Researcher: The target is enterobactin synthase component D from Vibrio: MNDIFLHSAMQIELGGYTLHLRPFDVARYSPQQPLPYSLTQPDDLLSAVTKRQAEFMAGRVAACDALQAAGVTPQMLSVGKHRAPQWPEGVVGSISHNENLALAVAQYVDNGTLLLGADVESWIDAHSLSLIQTAIADPQEAAILDSLSLSTTQRITTLFSAKESLFKALYPRVRRYLDFQDSRLIFWNEPASYLLLQLTHTAKKYIGDGRIFRVDYQWNEEAVVTLAQLSLAA

The starting minibinder is: MSEEERETIREAERITRDLLRQIQEPGGTSNRFIVILIRLFLRLIVERMTQEQLREVLVKVFDELGLRGVDGLINEILSDLYEFPI

Backbone model:
Amino acid sequence: MNDIFLHSAMQIELGGYTLHLRPFDVARYSPQQPLPYSLTQPDDLLSAVTKRQAEFMAGRVAACDALQAAGVTPQMLSVGKHRAPQWPEGVVGSISHNENLALAVAQYVDNGTLLLGADVESWIDAHSLSLIQTAIADPQEAAILDSLSLSTTQRITTLFSAKESLFKALYPRVRRYLDFQDSRLIFWNEPASYLLLQLTHTAKKYIGDGRIFRVDYQWNEEAVVTLAQLSLAA
Amino acid sequence: MSEEERETIREAERITRDLLRQIQEPGGTSNRFIVILIRLFLRLIVERMTQEQLREVLVKVFDELGLRGVDGLINEILSDLYEFPI
Repeated sequence: MNDIFLHSAMQIELGGYTLHLRPFDVARYSPQQPLPYSLTQPDDLLSAVTKRQAEFMAGRVAACDALQAAGVTPQMLSVGKHRAPQWPEGVVGSISHNENLALAVAQYVDNGTLLLGADVESWIDAHSLSLIQTAIADPQEAAILDSLSLSTTQRITTLFSAKESLFKALYPRVRRYLDFQDSRLIFWNEPASYLLLQLTHTAKKYIGDGRIFRVDYQWNEEAVVTLAQLSLAA
Repeated sequence: MSEEERETIREAERITRDLLRQIQEPGGTSNRFIVILIRLFLRLIVERMTQEQLREVLVKVFDELGLRGVDGLINEILSDLYEFPI
């Protein structure tokens, strides 16, 4: 048992990238405590509830872990429109959190274009699965979901997280929120733990025809982690 | 306020009302999943609303449906949609 806000950095490999994780405990957060990289809480964060303050700061520490691993000076990332983090020039990255885990990925890109999005999602409870499936999947997608050997919780929570990761990956190009029907599940490889999302008509006008994102995932006892990626040639 | 703003508010009210009617079941839906569901159904509309406008919508709809003790839930929904996400 650790009586601290922020726990030691951890790493997982997903989709060929290293995701940097920071478990945290909201109950132990205070705005004045010292944090790694000498990060300090932004003044305007004090108006948010404590839970949101803790999640934001844990995420920014994870982002610094990712920046350092990418060979970029760790720094406090500011917030842009739609609450997107502002990565340093040349860096593509993503931050996510749930109730007790923050994660980040960052990659320095010399040439070409890389889209990355990461997400962590706690298992959706049984009461919500049918309604969430209806919101995020059309009948063709439902047929694919029905073919999987996974539990309903596993398939729906994983698809939900995968589409969240896709939104994050697309945001630098689209610069608006997208609907969950702006992508469509077209393939799921259970043994290899990845799925493919294809952009629908609405989304493809922002990034090009027929784009297919690969989304890799890993499960643990409490959550799923997803990483959406697409590389575009220069 | 403009007619476009009024229409946005009415749309948010309708969506919220319809969603909350669907999740009124024995056994209850946790606050976390109510927040997720609100985000799912209001994602595109919140770009056209202020936090104060959405708070008024949520208060009105919860009251219409007789749901009490929801201040914490309303605050969590608004935080999820408007405050410091990653």

Modeller: All structures and binding effects here are computed predictions, not experimental measurements.

Researcher: What do the binder mutations Gln22→Phe and Glu83→Val do?

Modeller: They sharply reduce predicted binding. Originally, Gln22 rests against target Leu131, while Glu83 only grazes target Ala48 and Arg83. The candidate cannot be placed reliably on the target, so contacts cannot explain the loss. The starting design remains the parent sequence.

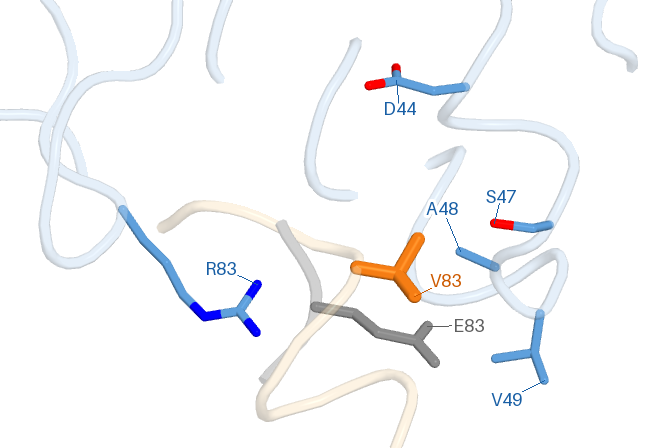
Binder Glu83→Val, with the old side chain gray, the new one orange, and target residues including Ala48 and Arg83 blue. In every panel, a dashed line is a polar contact in that particular model; only those that persist from model to model count as bonds in the text.

Researcher: What about Pro26→Leu with Phe84→Arg?

Modeller: This is a better predicted binder and becomes the parent sequence. In helix 1, Leu26 reaches target Leu131, a hydrophobic contact that proline lacked. In the tail, Arg84 gives up phenylalanine's packing and sits near the similarly charged target Lys168. Binder Thr29 also gains hydrogen bonds to target Asp125 and Ser128. Leucine looks the likelier contributor, but neither mutation is isolated.

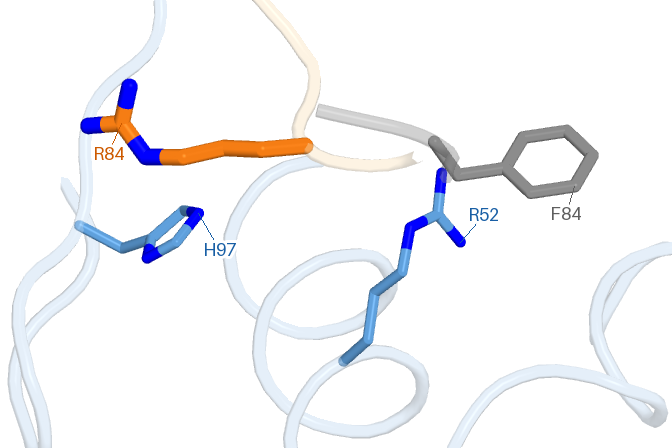
Binder Phe84→Arg with target Arg52 and His97, the old binder overlaid on the new pose.

Researcher: And Arg32→Ser with Arg43→Phe, both in helix 2?

Modeller: The calculation disfavors them. Arg32 had a salt bridge to target Glu99, and Arg43 one to target Glu164. Serine makes no lasting contact, while phenylalanine lies against target Tyr177, Leu178 and Asp179. That packing probably cannot replace the charge pairs.

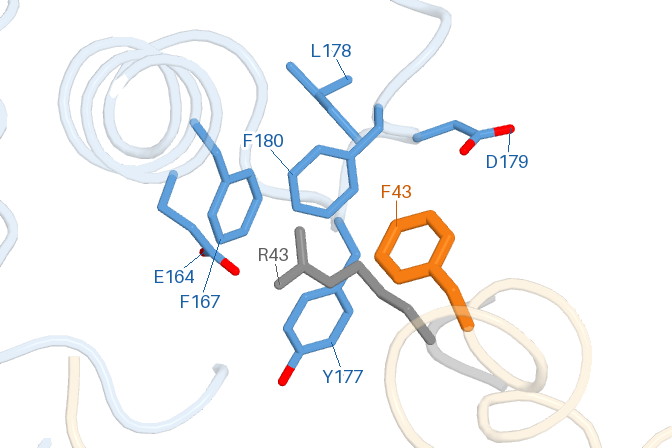
Binder Arg43→Phe with target Glu164, Tyr177, Leu178 and Asp179.

Researcher: How does Phe41→Arg with Tyr82→Met fare?

Modeller: Predicted binding is essentially unchanged, so the parent sequence stays. In helix 2, Arg41 keeps phenylalanine's contact with target Ala135, plausibly through its hydrocarbon stem. In helix 4, Tyr82 only brushed target Arg83, and methionine finds no stable partner.

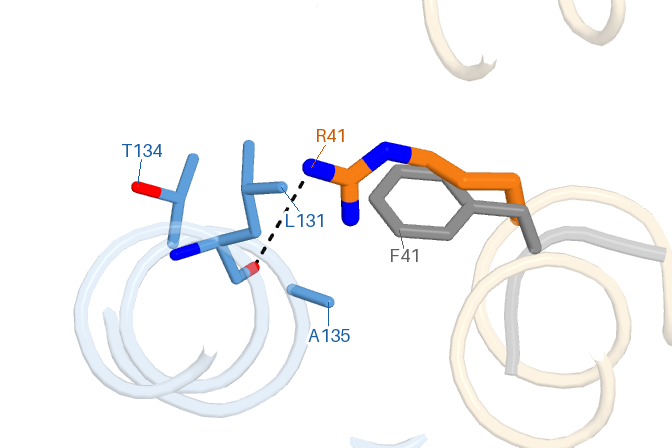
Binder Phe41→Arg with target Leu131, Thr134 and Ala135.

Researcher: And Tyr82→Met alone?

Modeller: That is predicted to be damaging. Either residue merely skims target Arg83, but binder Ile86 loses its backbone hydrogen bond to that arginine and gains contact with target Tyr177. The same shift occurs in the previous candidate, so Arg41 may offset a cost there, though the contacts don't show how.

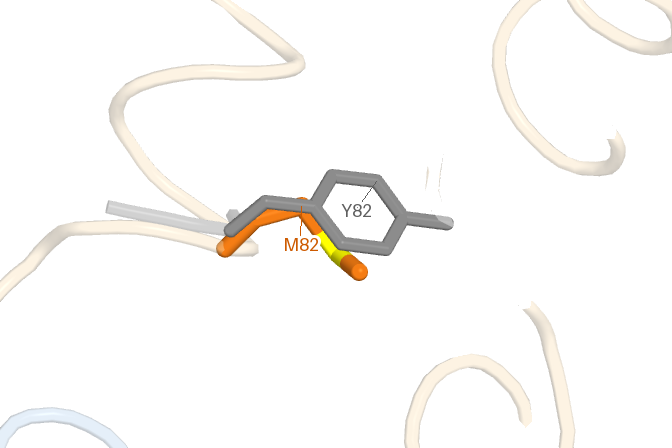
Binder Tyr82→Met, with no target residue near enough to draw.

Researcher: What happens with Glu83→Lys and Ile86→Leu?

Modeller: The candidate is predicted to bind more weakly. Lys83 keeps a backbone hydrogen bond but loses glutamate's contact with target Arg52. At the binder's tip, Leu86 retains target Ala84 and Tyr171 but loses His82, Phe167 and Lys168. Isoleucine's branching may fit this site better, although the charge reversal could also matter.

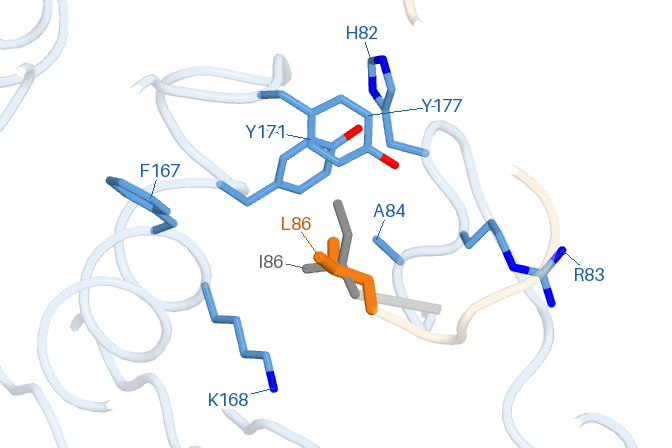
Binder Ile86→Leu with target His82, Ala84, Phe167, Lys168 and Tyr171.

Researcher: What about Gly28→Ile with Leu40→Ile?

Modeller: Predicted binding is improved, and both enter the parent sequence. In the loop after helix 1, glycine hardly reached target His127, whereas Ile28 lies against both His127 and Ser128. In helix 2, Ile40 keeps target Ile132, Phe160 and Phe180 but loses Ala135. Binder Phe41 regains target Leu131. The added packing may outweigh the loss of binder Thr29's hydrogen bonds.

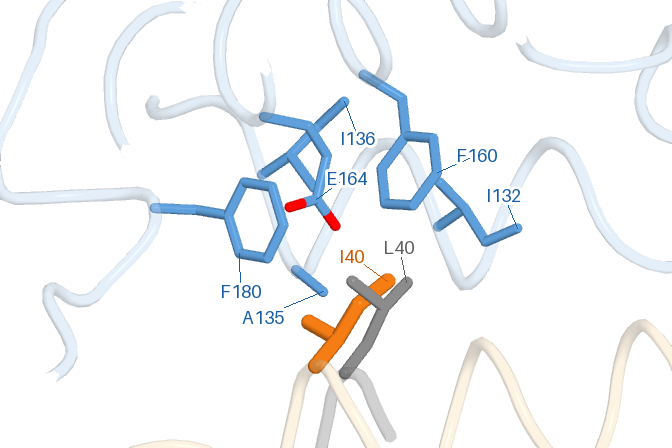
Binder Leu40→Ile with target Ile132, Ala135, Phe160 and Phe180.

Researcher: And Leu26→Thr with Gly27→Ile?

Modeller: This is a much poorer predicted binder. The smaller, polar Thr26 loses leucine's hold on target Leu131, and Ile27 adds no steady contact. Binder Gln22 and Ile28 also lose packing. Replacing a flexible glycine may distort the loop, compounding the lost hydrophobic contact.

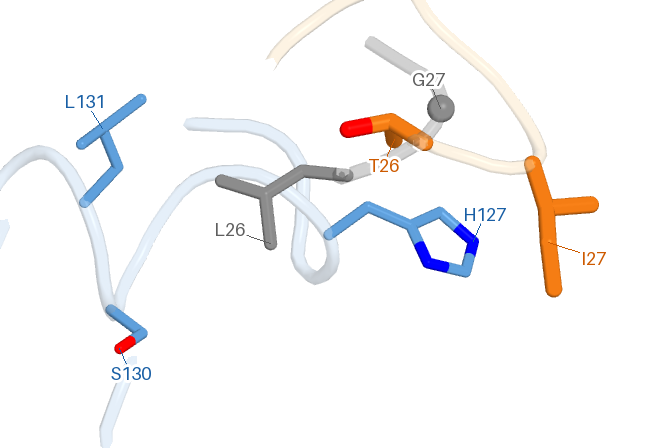
Binder Leu26→Thr and Gly27→Ile with target His127, Ser130 and Leu131.

Researcher: What does Ile36→Leu do?

Modeller: It is strongly favored by the calculation and joins the parent sequence. From helix 2, isoleucine touched target Phe160; leucine reaches Ile124 as well. Moving the branch farther from the backbone probably fills this hydrophobic patch better, and leucine generally suits helices. Elsewhere, binder Arg43 and Arg84 gain hydrogen bonds to the target backbone, while Arg32 loses one.

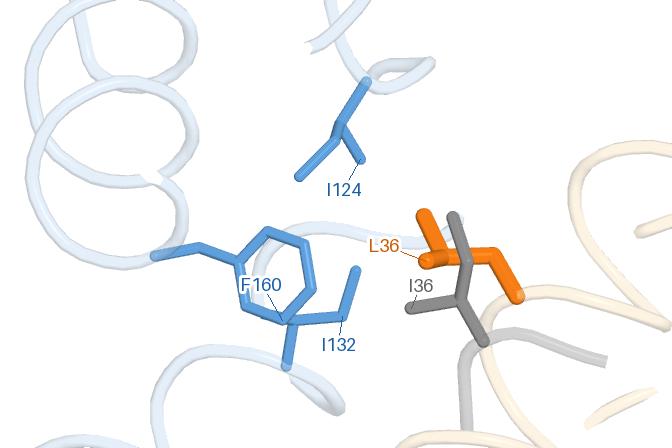
Binder Ile36→Leu with target Ile124, Ile132 and Phe160.

Researcher: How about Phe41→Met with Glu47→Lys?

Modeller: Together they are predicted to be severely damaging. Met41 loses the ring's packing against target Leu131 and scarcely meets Ala135. Farther along helix 2, Glu47 hydrogen-bonded to target His82. Lysine bonds to target Tyr177 instead but brings positive charge near target Arg83. Repulsion and lost packing could both contribute.

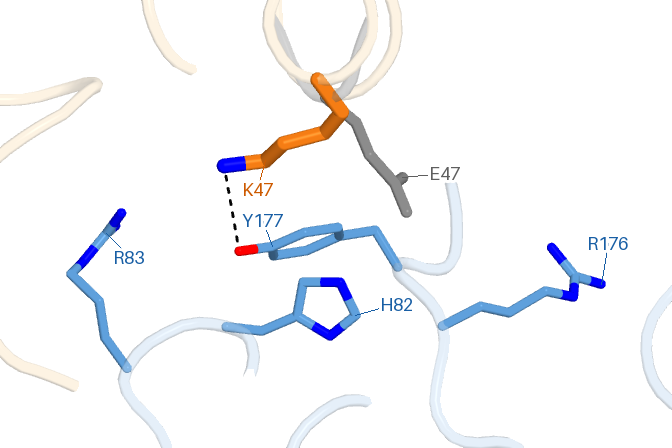
Binder Glu47→Lys with target His82, Arg83, Arg176 and Tyr177.

Researcher: And Glu47→Leu with Asp80→Gly?

Modeller: Predicted binding is reduced. Leu47 still leans on target Tyr177, but its side chain cannot hydrogen-bond to His82. Asp80 only grazed target Arg52; glycine loses even that and may loosen helix 4.

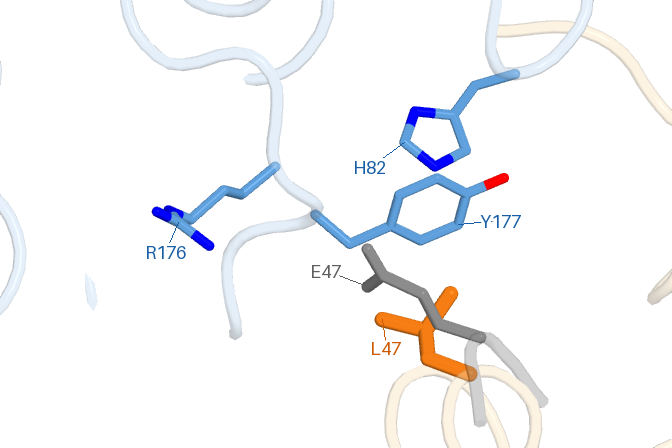
Binder Glu47→Leu with target His82, Arg176 and Tyr177.

Researcher: What comes of Glu83→Asn with Arg84→Leu?

Modeller: The pair is disfavored by the calculation. Asn83 loses glutamate's contact with target Arg52. Leu84 settles against that arginine, removing a like-charge pairing, but Arg84's hydrogen bonds to target His97 and Arg83 disappear. Those polar contacts may be worth more than the relief from repulsion.

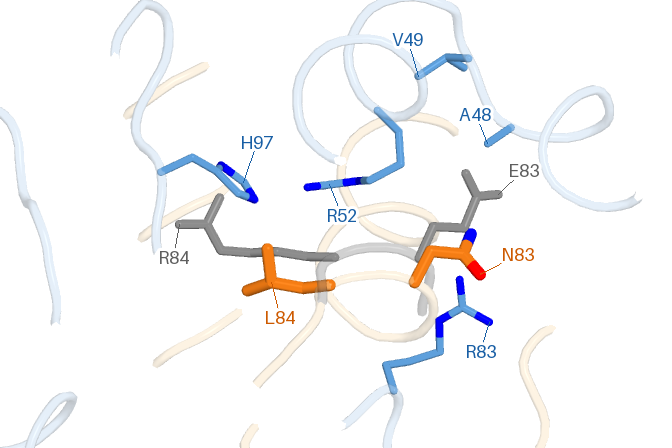
Binder Arg84→Leu and Glu83→Asn with target Arg52, Arg83 and His97.

Researcher: What about Leu19→Pro with Arg43→Gln?

Modeller: This candidate is predicted to bind far more weakly. Pro19 largely loses leucine's contact with target Leu131 and probably disrupts helix 1. The shorter, neutral Gln43 loses arginine's salt bridge to target Glu164, its hydrogen bond to the Leu178 backbone and most of its packing against Phe180. Either mutation could be costly.

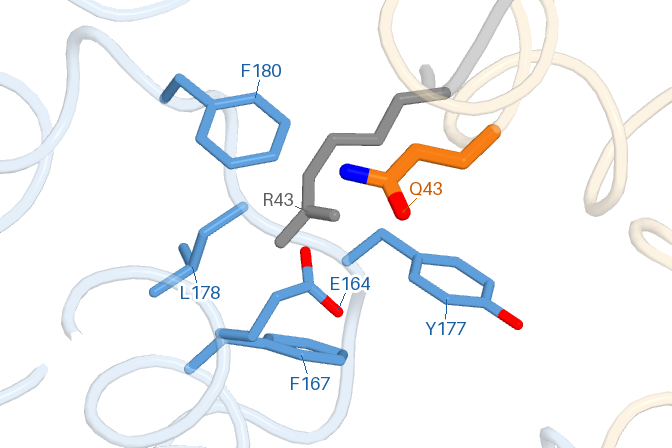
Binder Arg43→Gln with target Glu164, Leu178 and Phe180.

Researcher: And Ile28→Asn with Ile86→Lys?

Modeller: Predicted binding is greatly reduced. Asn28 loses the packing against target His127 and Ser128. Lys86 leaves the largely aromatic site of target His82, Ala84, Phe167 and Tyr171, bonding to Tyr177 but approaching the positive Arg83. Both mutations trade hydrophobic packing for polarity, which plausibly explains the drop.

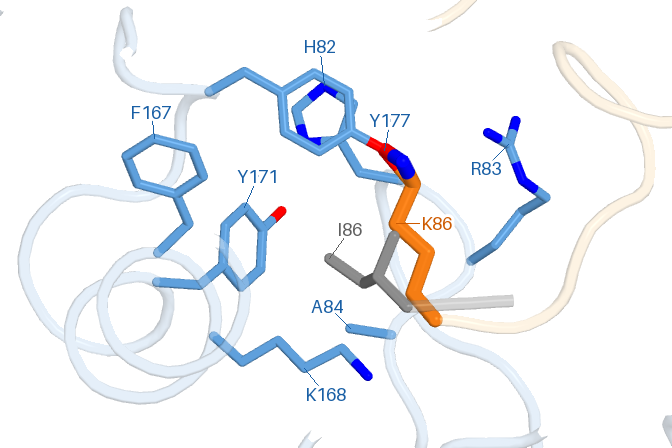
Binder Ile86→Lys with target Arg83, Phe167, Tyr171 and Tyr177.

Researcher: How does Phe33→Ser with Ser79→Asp fare?

Modeller: The combination is predicted to be advantageous and becomes the parent sequence. In helix 4, Asp79 turns serine's hydrogen bond with target Arg52 into a salt bridge. In helix 2, Ser33 gives up the ring's packing against target Ile124 and Asp125, but binder Leu36 now reaches target Ile132, and binder Arg32 bonds to the backbone of target Trp123. The charge pair, the repacking or both may be responsible.

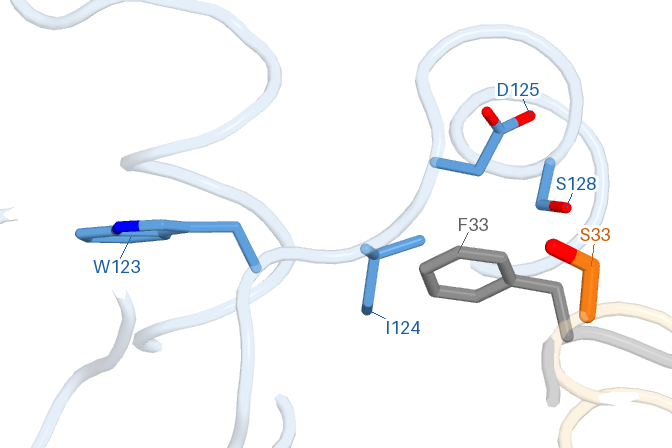
Binder Phe33→Ser with target Trp123, Ile124, Asp125 and Ser128.

Researcher: What about Leu37→Gly with Asp79→Ser?

Modeller: They make a poorer predicted binder. Glycine removes Leu37's contacts with target Leu131 and Ile132 and may destabilize helix 2. Ser79 returns the salt bridge with target Arg52 to a hydrogen bond. Their separate costs are unknown.

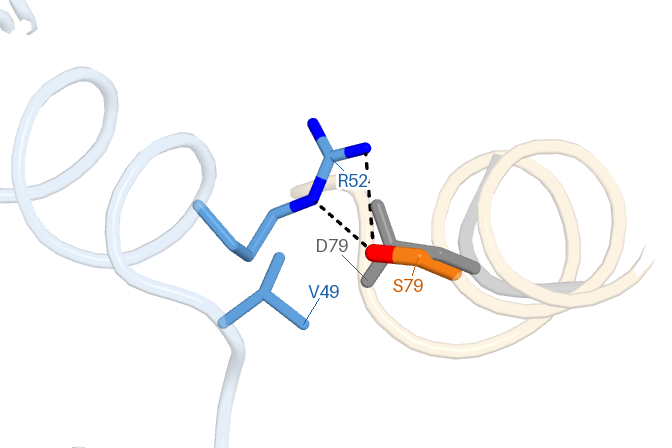
Binder Asp79→Ser with target Val49 and Arg52.

Researcher: And Leu36→Phe with Phe41→Ile?

Modeller: The calculation disfavors this candidate. Phe36 touches the same target residues as leucine, Ile124, Ile132 and Phe160, so its bulk brings no new partner. Ile41 hardly reaches target Ala135, and both it and binder Leu19 lose target Leu131. Thinner coverage of that leucine may explain the result.

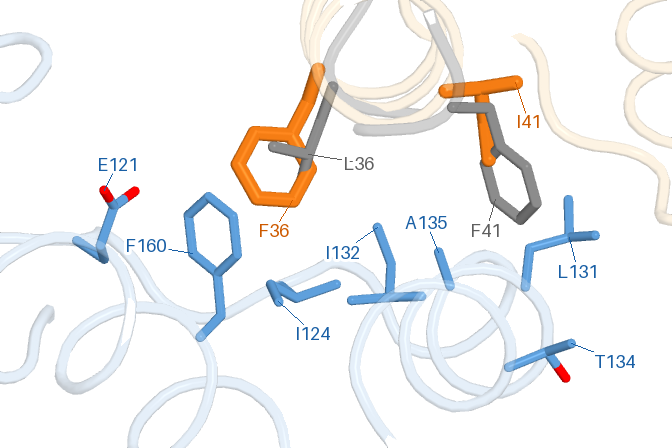
Binder Leu36→Phe and Phe41→Ile with target Ile124, Leu131, Ile132, Ala135 and Phe160.

Researcher: Which design is best overall?

Modeller: The one carrying Pro26→Leu, Gly28→Ile, Phe33→Ser, Ile36→Leu, Leu40→Ile, Ser79→Asp and Phe84→Arg. It is predicted to bind far more tightly than the start, with a confidently modelled interface. Its sequence is: MSEEERETIREAERITRDLLRQIQELGITSNRSIVLLIRIFLRLIVERMTQEQLREVLVKVFDELGLRGVDGLINEILDDLYERPI

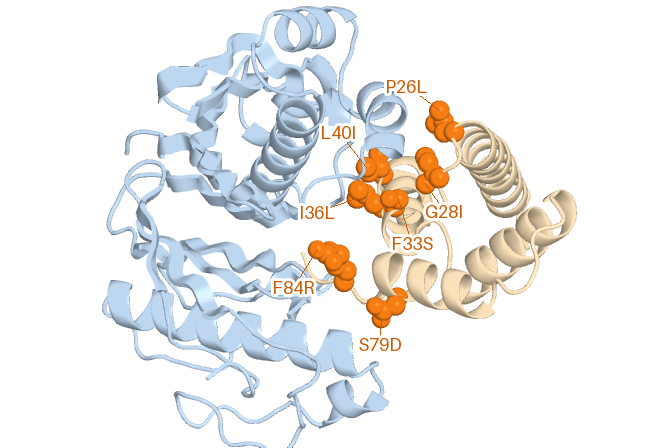
The final complex, with the target pale blue, the binder pale orange, and side chains that differ from the start as orange spheres.

Researcher: So what does this target want from a binder?

Modeller: The predictions favor a hydrophobic face on helix 2, with binder Leu36, Leu37 and Ile40 covering target Ile124, Leu131, Ile132, Phe160 and Phe180. Shape matters here: leucine over isoleucine at 36 is the clearest single gain. Binder Leu19, Gln22, Leu26 and Phe41 surround target Leu131, Ile28 covers target His127 and Ser128, Leu44 meets the target's Tyr177 loop, and Ile86 fits beside target Phe167 and Tyr171.

Around that core, they favor matched polar groups: binder Arg43 opposite target Glu164, Asp79 opposite target Arg52, Glu47 beside target His82, and Arg32 bonding to the target backbone.

They argue against small or polar replacements at binder positions 26, 28 and 37, lysine at 47 or 86 near target Arg83, loss of the charge at 43, and new proline or glycine within helices. Most of these preferences come from paired mutations, so they are less certain for any one position.